Biochemist: The target is a HEPN AbiU2-like domain-containing protein from Bradyrhizobium, possibly just one domain of it, and the design is an 83-residue minibinder.

Target: MSEEANLSPHDRTLYEKLYASHGDITIASSCAAFILKKGWHSYSFFRRGSVVIQQIAFTTTMIVAYARPFAGGRGNIDFPKRLLQYDEDEKALHARLLQLRNQEYAHSDASTISVRPLKGSLVTSIHTMRDISFQPPELRLFLEMTAGLGARIQQRLEEIRLKG

Starting binder: DEDEIFTEEEIEELIKLLRKMLEFLKKAFENGFDDNKEEIKFLAKIALEILEILIPLIKNEEQREKAKELLEEYEEFYKELES

What is the site like?

Structural biologist: It is mostly helical. The target's Ile27, Phe34, Ala57, Phe58 and Val64 form a nonpolar surface, flanked by its basic Lys37, Lys38 and Arg68, and two binder helices lie against it. All structures and binding changes here are a computer model's predictions, not measurements.

Biochemist: What happens with the binder's Phe24 to Leu and Ile40 to Leu?

Structural biologist: The predicted effect is positive, and this variant becomes the template. In helix 1, Leu24 covers the target's Gly23 and Ile27 as the ring did, while position 40 still only grazes its Arg68. The binder's Lys20 newly meets that Ile27. Neither swap can be credited alone.

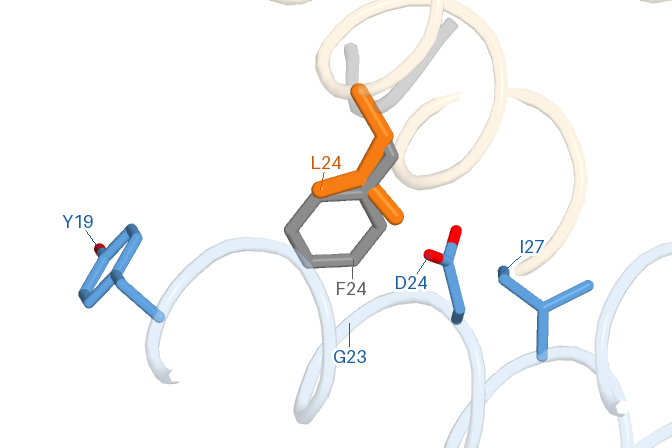
Phe24 to Leu beside the target's Gly23 and Ile27, with the old side chain gray, the new one orange and target residues blue. Dashes in these pictures mark polar contacts in a single prediction; the text follows the consensus of the predictions, so the two can differ.

Biochemist: And Leu17 to Ile?

Structural biologist: It ranks far lower, so the template stays. Leu17 rests on the target's Ile27 and Ser30, but with Ile the model cannot place the binder reliably. Branching next to the backbone probably fits poorly here.

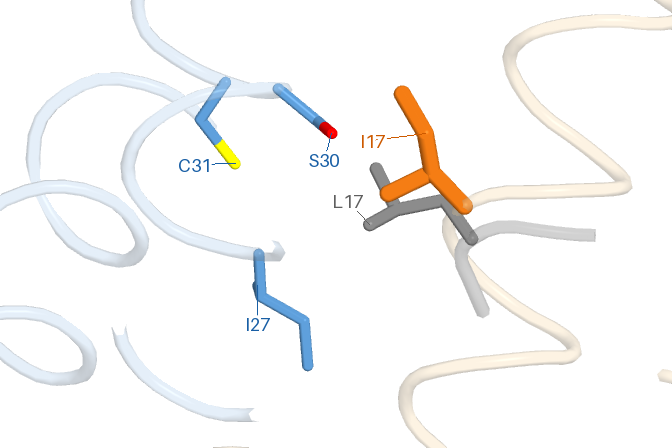
Leu17 to Ile near the target's Ile27, Ser30 and Cys31.

Biochemist: Glu13 to Arg with Lys41 to Asn?

Structural biologist: The pair comes out far behind in the prediction, with no dependable pose. In the template, Glu13 only brushes the target's Phe34, and Lys41 its Ala110. Arg13 might repel the target's nearby Lys37, though the swaps are not separated.

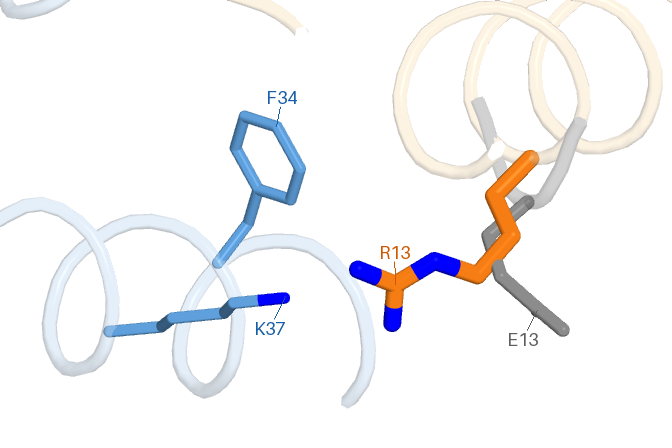
Glu13 to Arg near the target's Phe34 and Lys37.

Biochemist: How about Leu24 to Tyr and Ile46 to Leu?

Structural biologist: The calculation strongly disfavors them. Tyr24 hydrogen-bonds to the target's Asp24 but leaves its Ile27. In helix 2, Leu46 keeps the target's Ala57 and Thr60 but loses its Ile113. The binder's Ile5 also gives up a backbone hydrogen bond to the target's Lys38. The new bond apparently cannot offset these losses.

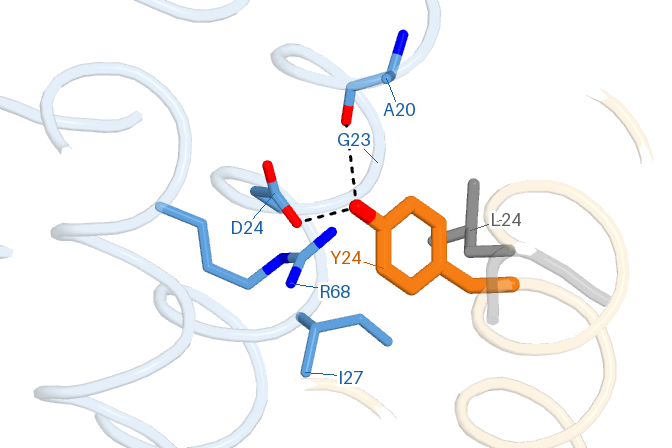
Leu24 to Tyr among the target's Gly23, Asp24 and Ile27.

Biochemist: Leu17 to Met plus Leu24 to Ala?

Structural biologist: The predicted effect is sharply negative, and the binder's placement becomes uncertain. Both leucines touch the target's Ile27, so a more flexible chain and a much shorter one may leave it poorly covered.

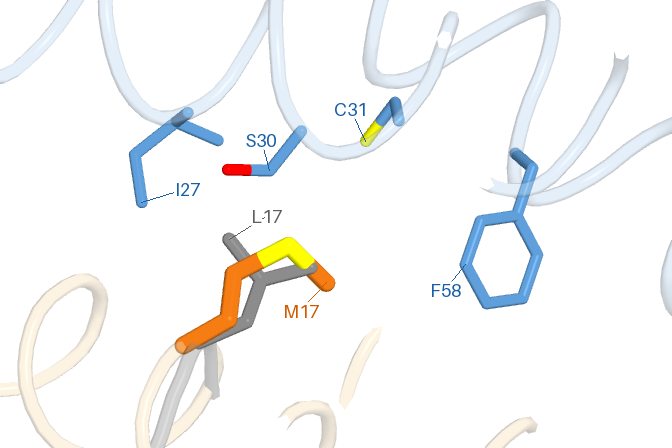
Leu17 to Met, overlaid on the template's pose, near the target's Ile27, Ser30 and Phe58.

Biochemist: What do Glu39 to Gln and Ile50 to Trp do?

Structural biologist: They rank much lower, without a credible pose. In helix 2, Glu39 forms salt bridges with the target's Arg68, Arg74 and Arg101, and Ile50 sits against its Ala57 and Phe58. Either lost charge or added bulk could be responsible.

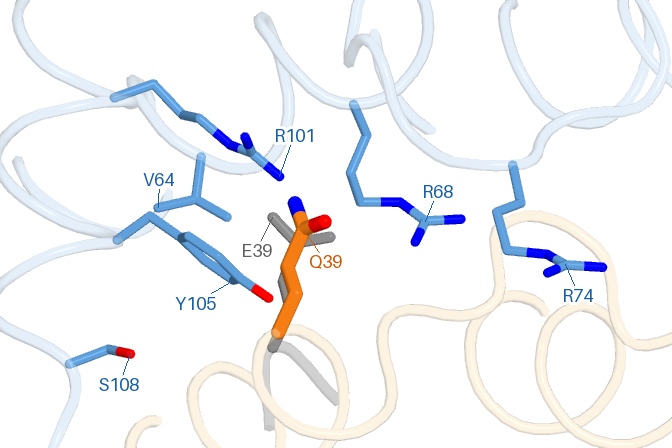
Glu39 to Gln near the target's Arg68, Arg74 and Arg101.

Biochemist: Ile5 to Leu with Glu38 to Val?

Structural biologist: This variant falls far behind in the prediction. Leu5, in a loop, keeps the backbone bond and adds the target's Val51 and Gln54. Val38 removes a like charge near the target's Asp109 and touches its Tyr105. Both look helpful, but the binder's Glu39 loses the target's Arg74, and its Tyr78 leaves Ala110. The contacts do not clearly explain so large a drop.

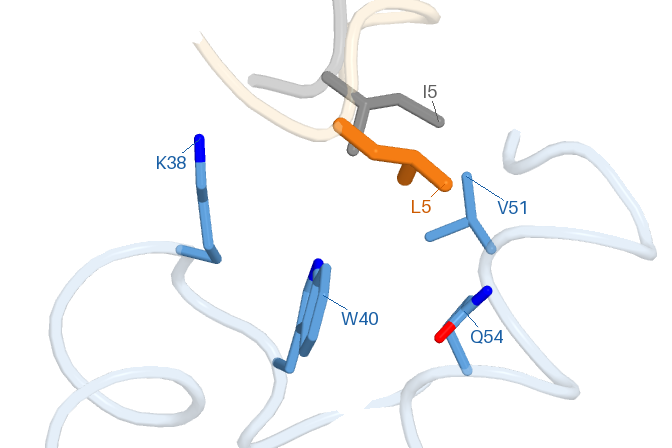
Ile5 to Leu near the target's Lys38, Val51 and Gln54.

Biochemist: And Phe6 to Leu with Leu40 back to Ile?

Structural biologist: The calculation disfavors that pair. Phe6 lies against the target's Phe34 and Trp40, whereas Leu6 trades Phe34 for Lys38. Position 40 remains marginal. The binder's Phe42 gains the target's Met129, but the Ile5 backbone bond and Glu39's bridge to Arg74 disappear. An aromatic ring may suit those aromatic neighbors better.

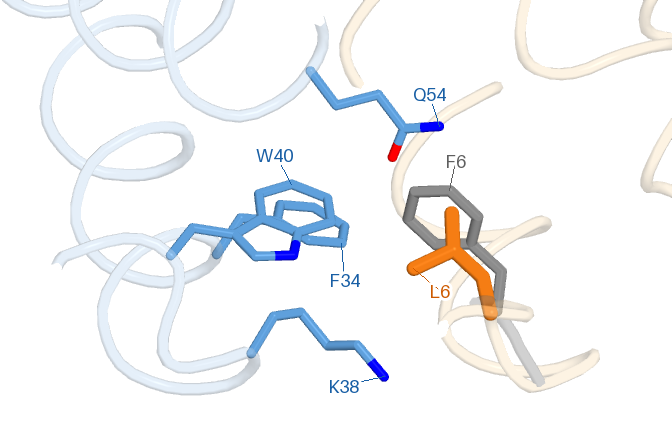
Phe6 to Leu near the target's Phe34, Lys38 and Trp40.

Biochemist: What about Leu14 to Ile?

Structural biologist: It ranks higher and becomes the template. Either side chain, in helix 1, contacts the target's Phe34 and Phe58. With the partners unchanged, a better fit against those rings is only an inference.

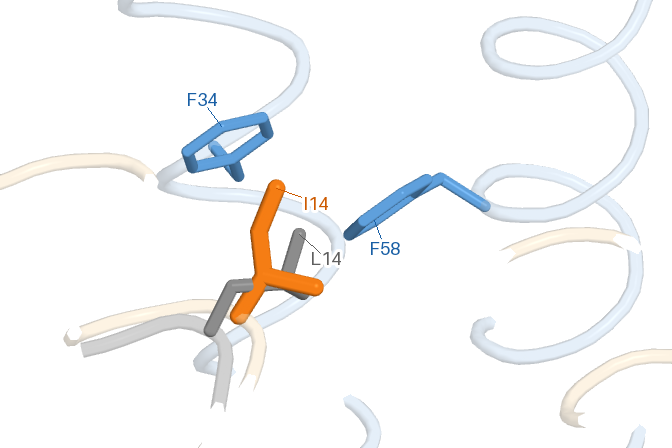
Leu14 to Ile beside the target's Phe34 and Phe58.

Biochemist: Ala28 to Phe?

Structural biologist: The predicted effect is strongly negative. Ala28, in helix 1, just reaches the target's Arg68, and Phe leaves the binder without a trustworthy placement. There may be too little room for a ring.

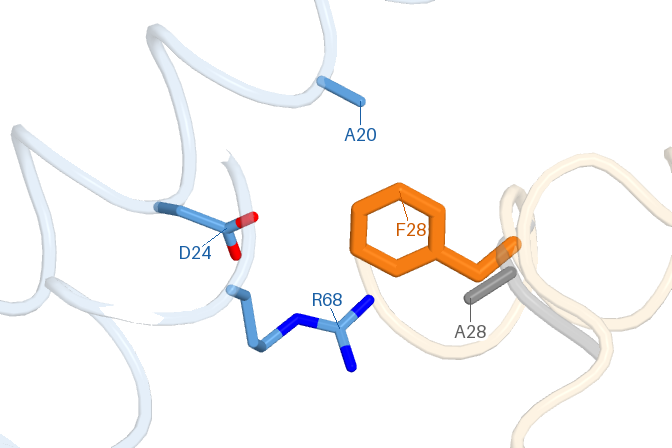
Ala28 to Phe near the target's Ala20, Asp24 and Arg68.

Biochemist: How do Glu4 to Asp and Lys45 to Arg fare?

Structural biologist: They come out ahead in the prediction, and both enter the template. Loop position 4 still only skims the target's Val51. In helix 2, Lys45 touches the target's Ala110 and Ile113, while Arg45 reaches its Leu122 instead. The binder's Glu49 gains the target's Ile53 and Val123, and Leu24 gains its Asp24. Broader packing may explain the gain, but neither swap is isolated.

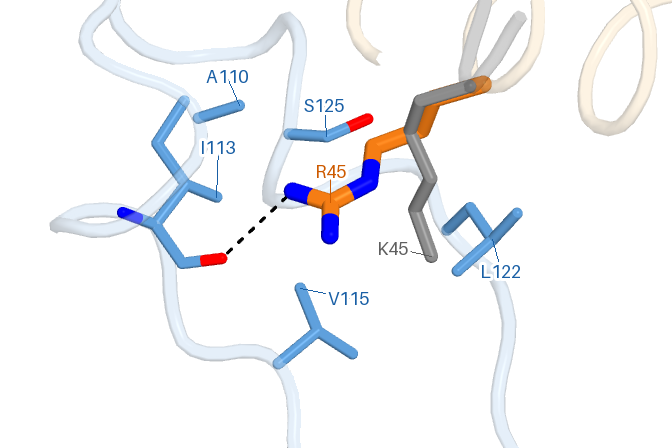
Lys45 to Arg near the target's Ala110, Ile113 and Leu122.

Biochemist: Ala28 to Phe together with Phe42 to Ile?

Structural biologist: That ranks far lower. The binder shifts, with Phe28 against the target's Ala20 and Arg68. Phe42, in helix 2, covers the target's Thr60, Val64 and Met129, but Ile42 meets only its Ile113. The binder's Asp35 gains a salt bridge to Arg74, while Glu39 stops packing against Arg68. Phe28 already fares badly alone, so the share due to Ile42 is unclear.

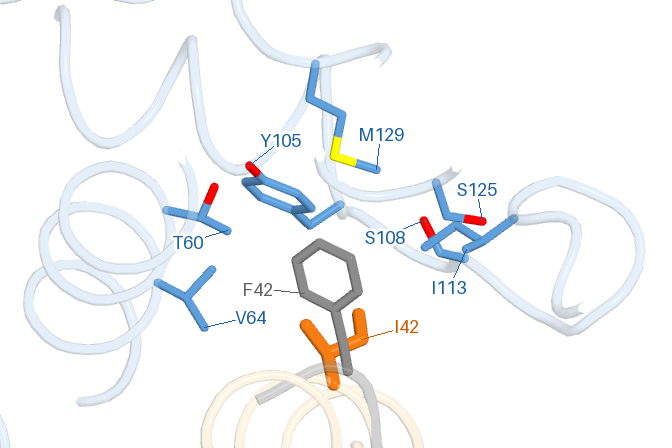
Phe42 to Ile among the target's Thr60, Val64, Ile113 and Met129.

Biochemist: Ile14 to Asn with Ala28 to Phe?

Structural biologist: They are heavily disfavored by the calculation, and no convincing pose emerges. Polar Asn seems a poor substitute for Ile against the target's Phe34 and Phe58, but Phe28 could account for the result by itself.

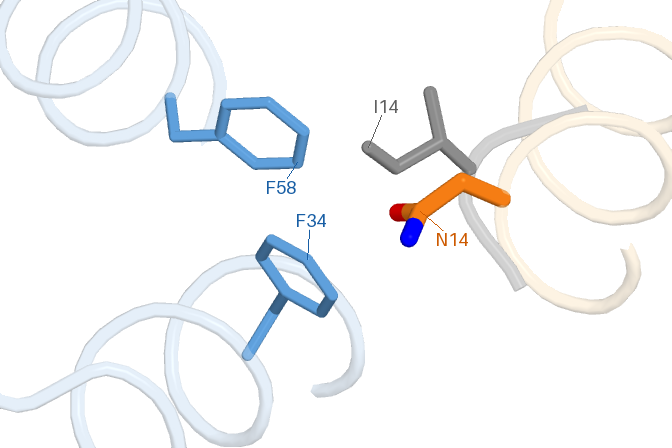
Ile14 to Asn, overlaid on the template's pose, beside the target's Phe34 and Phe58.

Biochemist: Asp34 to Pro and Glu39 to Asp?

Structural biologist: The predicted effect is negative. Loop residue Asp34 hardly meets the target's Arg74, while Pro34 touches its Asn76. The shorter Asp39 still lies against the target's Val64 and Arg68, but its salt bridge moves from Arg68 to Arg101. The binder's Glu49 also loses the target's Ile53.

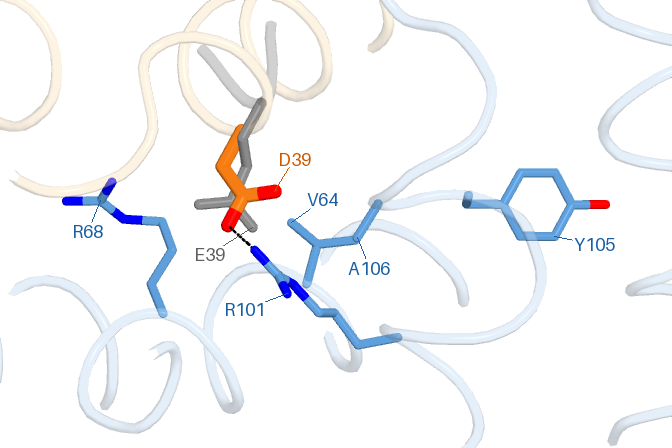
Glu39 to Asp near the target's Val64, Arg68 and Arg101.

Biochemist: What of Glu39 to Ile and Glu49 to Asn?

Structural biologist: The prediction puts them far behind, with no settled pose. Ile cannot replace Glu39's salt bridge to the target's Arg68, and Asn may be too short to reach its Ile53 and Val123 as Glu49 does. Either could matter.

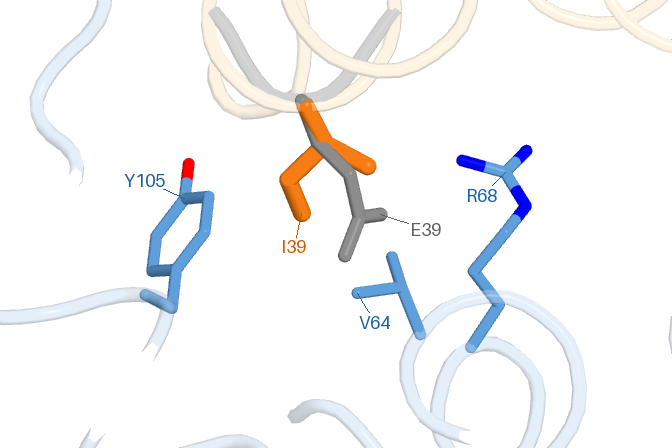
Glu39 to Ile, overlaid on the template's pose, near the target's Val64, Arg68 and Tyr105.

Biochemist: And Asp34 to Pro alone?

Structural biologist: It ranks lower. Pro34 makes no lasting target contact, the binder's Phe42 loses the target's Met129, and the binder's Ile53 loses its Gln54. Proline may distort the loop leading into helix 2. It could also explain the earlier drop with Asp39, leaving that swap's effect uncertain.

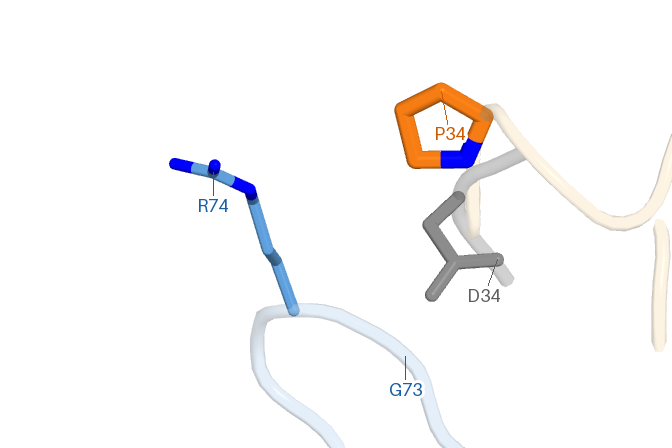
Asp34 to Pro near the target's Gly73 and Arg74.

Biochemist: Which design is best overall?

Structural biologist: The template carrying Asp4, Ile14, Leu24, Leu40 and Arg45. It ranks far higher than the start, with a confidently predicted interface.

Final binder: DEDDIFTEEEIEEIIKLLRKMLELLKKAFENGFDDNKEELKFLARIALEILEILIPLIKNEEQREKAKELLEEYEEFYKELES

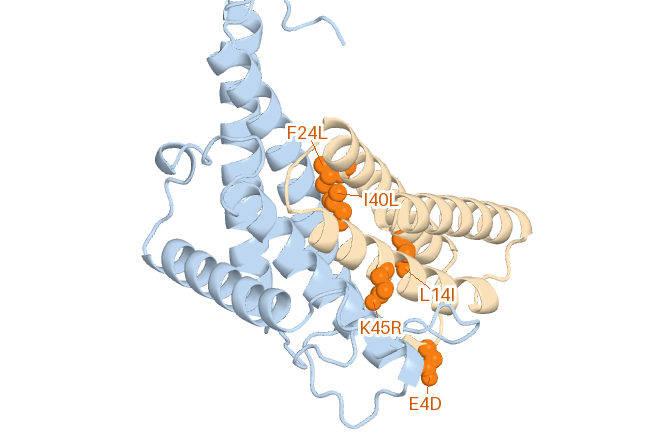
The final complex, with the target pale blue, the binder pale orange and side chains that differ from the start as orange spheres.

Biochemist: So what does this target want from a binder?

Structural biologist: The predictions favor closely fitted nonpolar side chains. On helix 1, that means Ile14 against the target's Phe34 and Phe58, Leu17 and Met21 against its Ile27, and Leu24 over its Gly23. On helix 2, Phe42, Leu43, Ile46 and Ile50 cover the target's face from Ala57 to Val64, while the long Arg45 and Glu49 reach its Leu122 and Val123. Loop residue Phe6 meets the target's Trp40. At the edges, the binder's acidic Glu10, Glu13 and Glu39 pair with the target's Lys38, Lys37 and Arg68, respectively.

The single swaps argue against Ile at binder position 17, a bulky ring at 28 and proline at 34. Less certainly, since the evidence comes from paired swaps, the predictions favor keeping the negative charges at 13 and 39, keeping the rings at 6 and 42, and avoiding Trp at 50.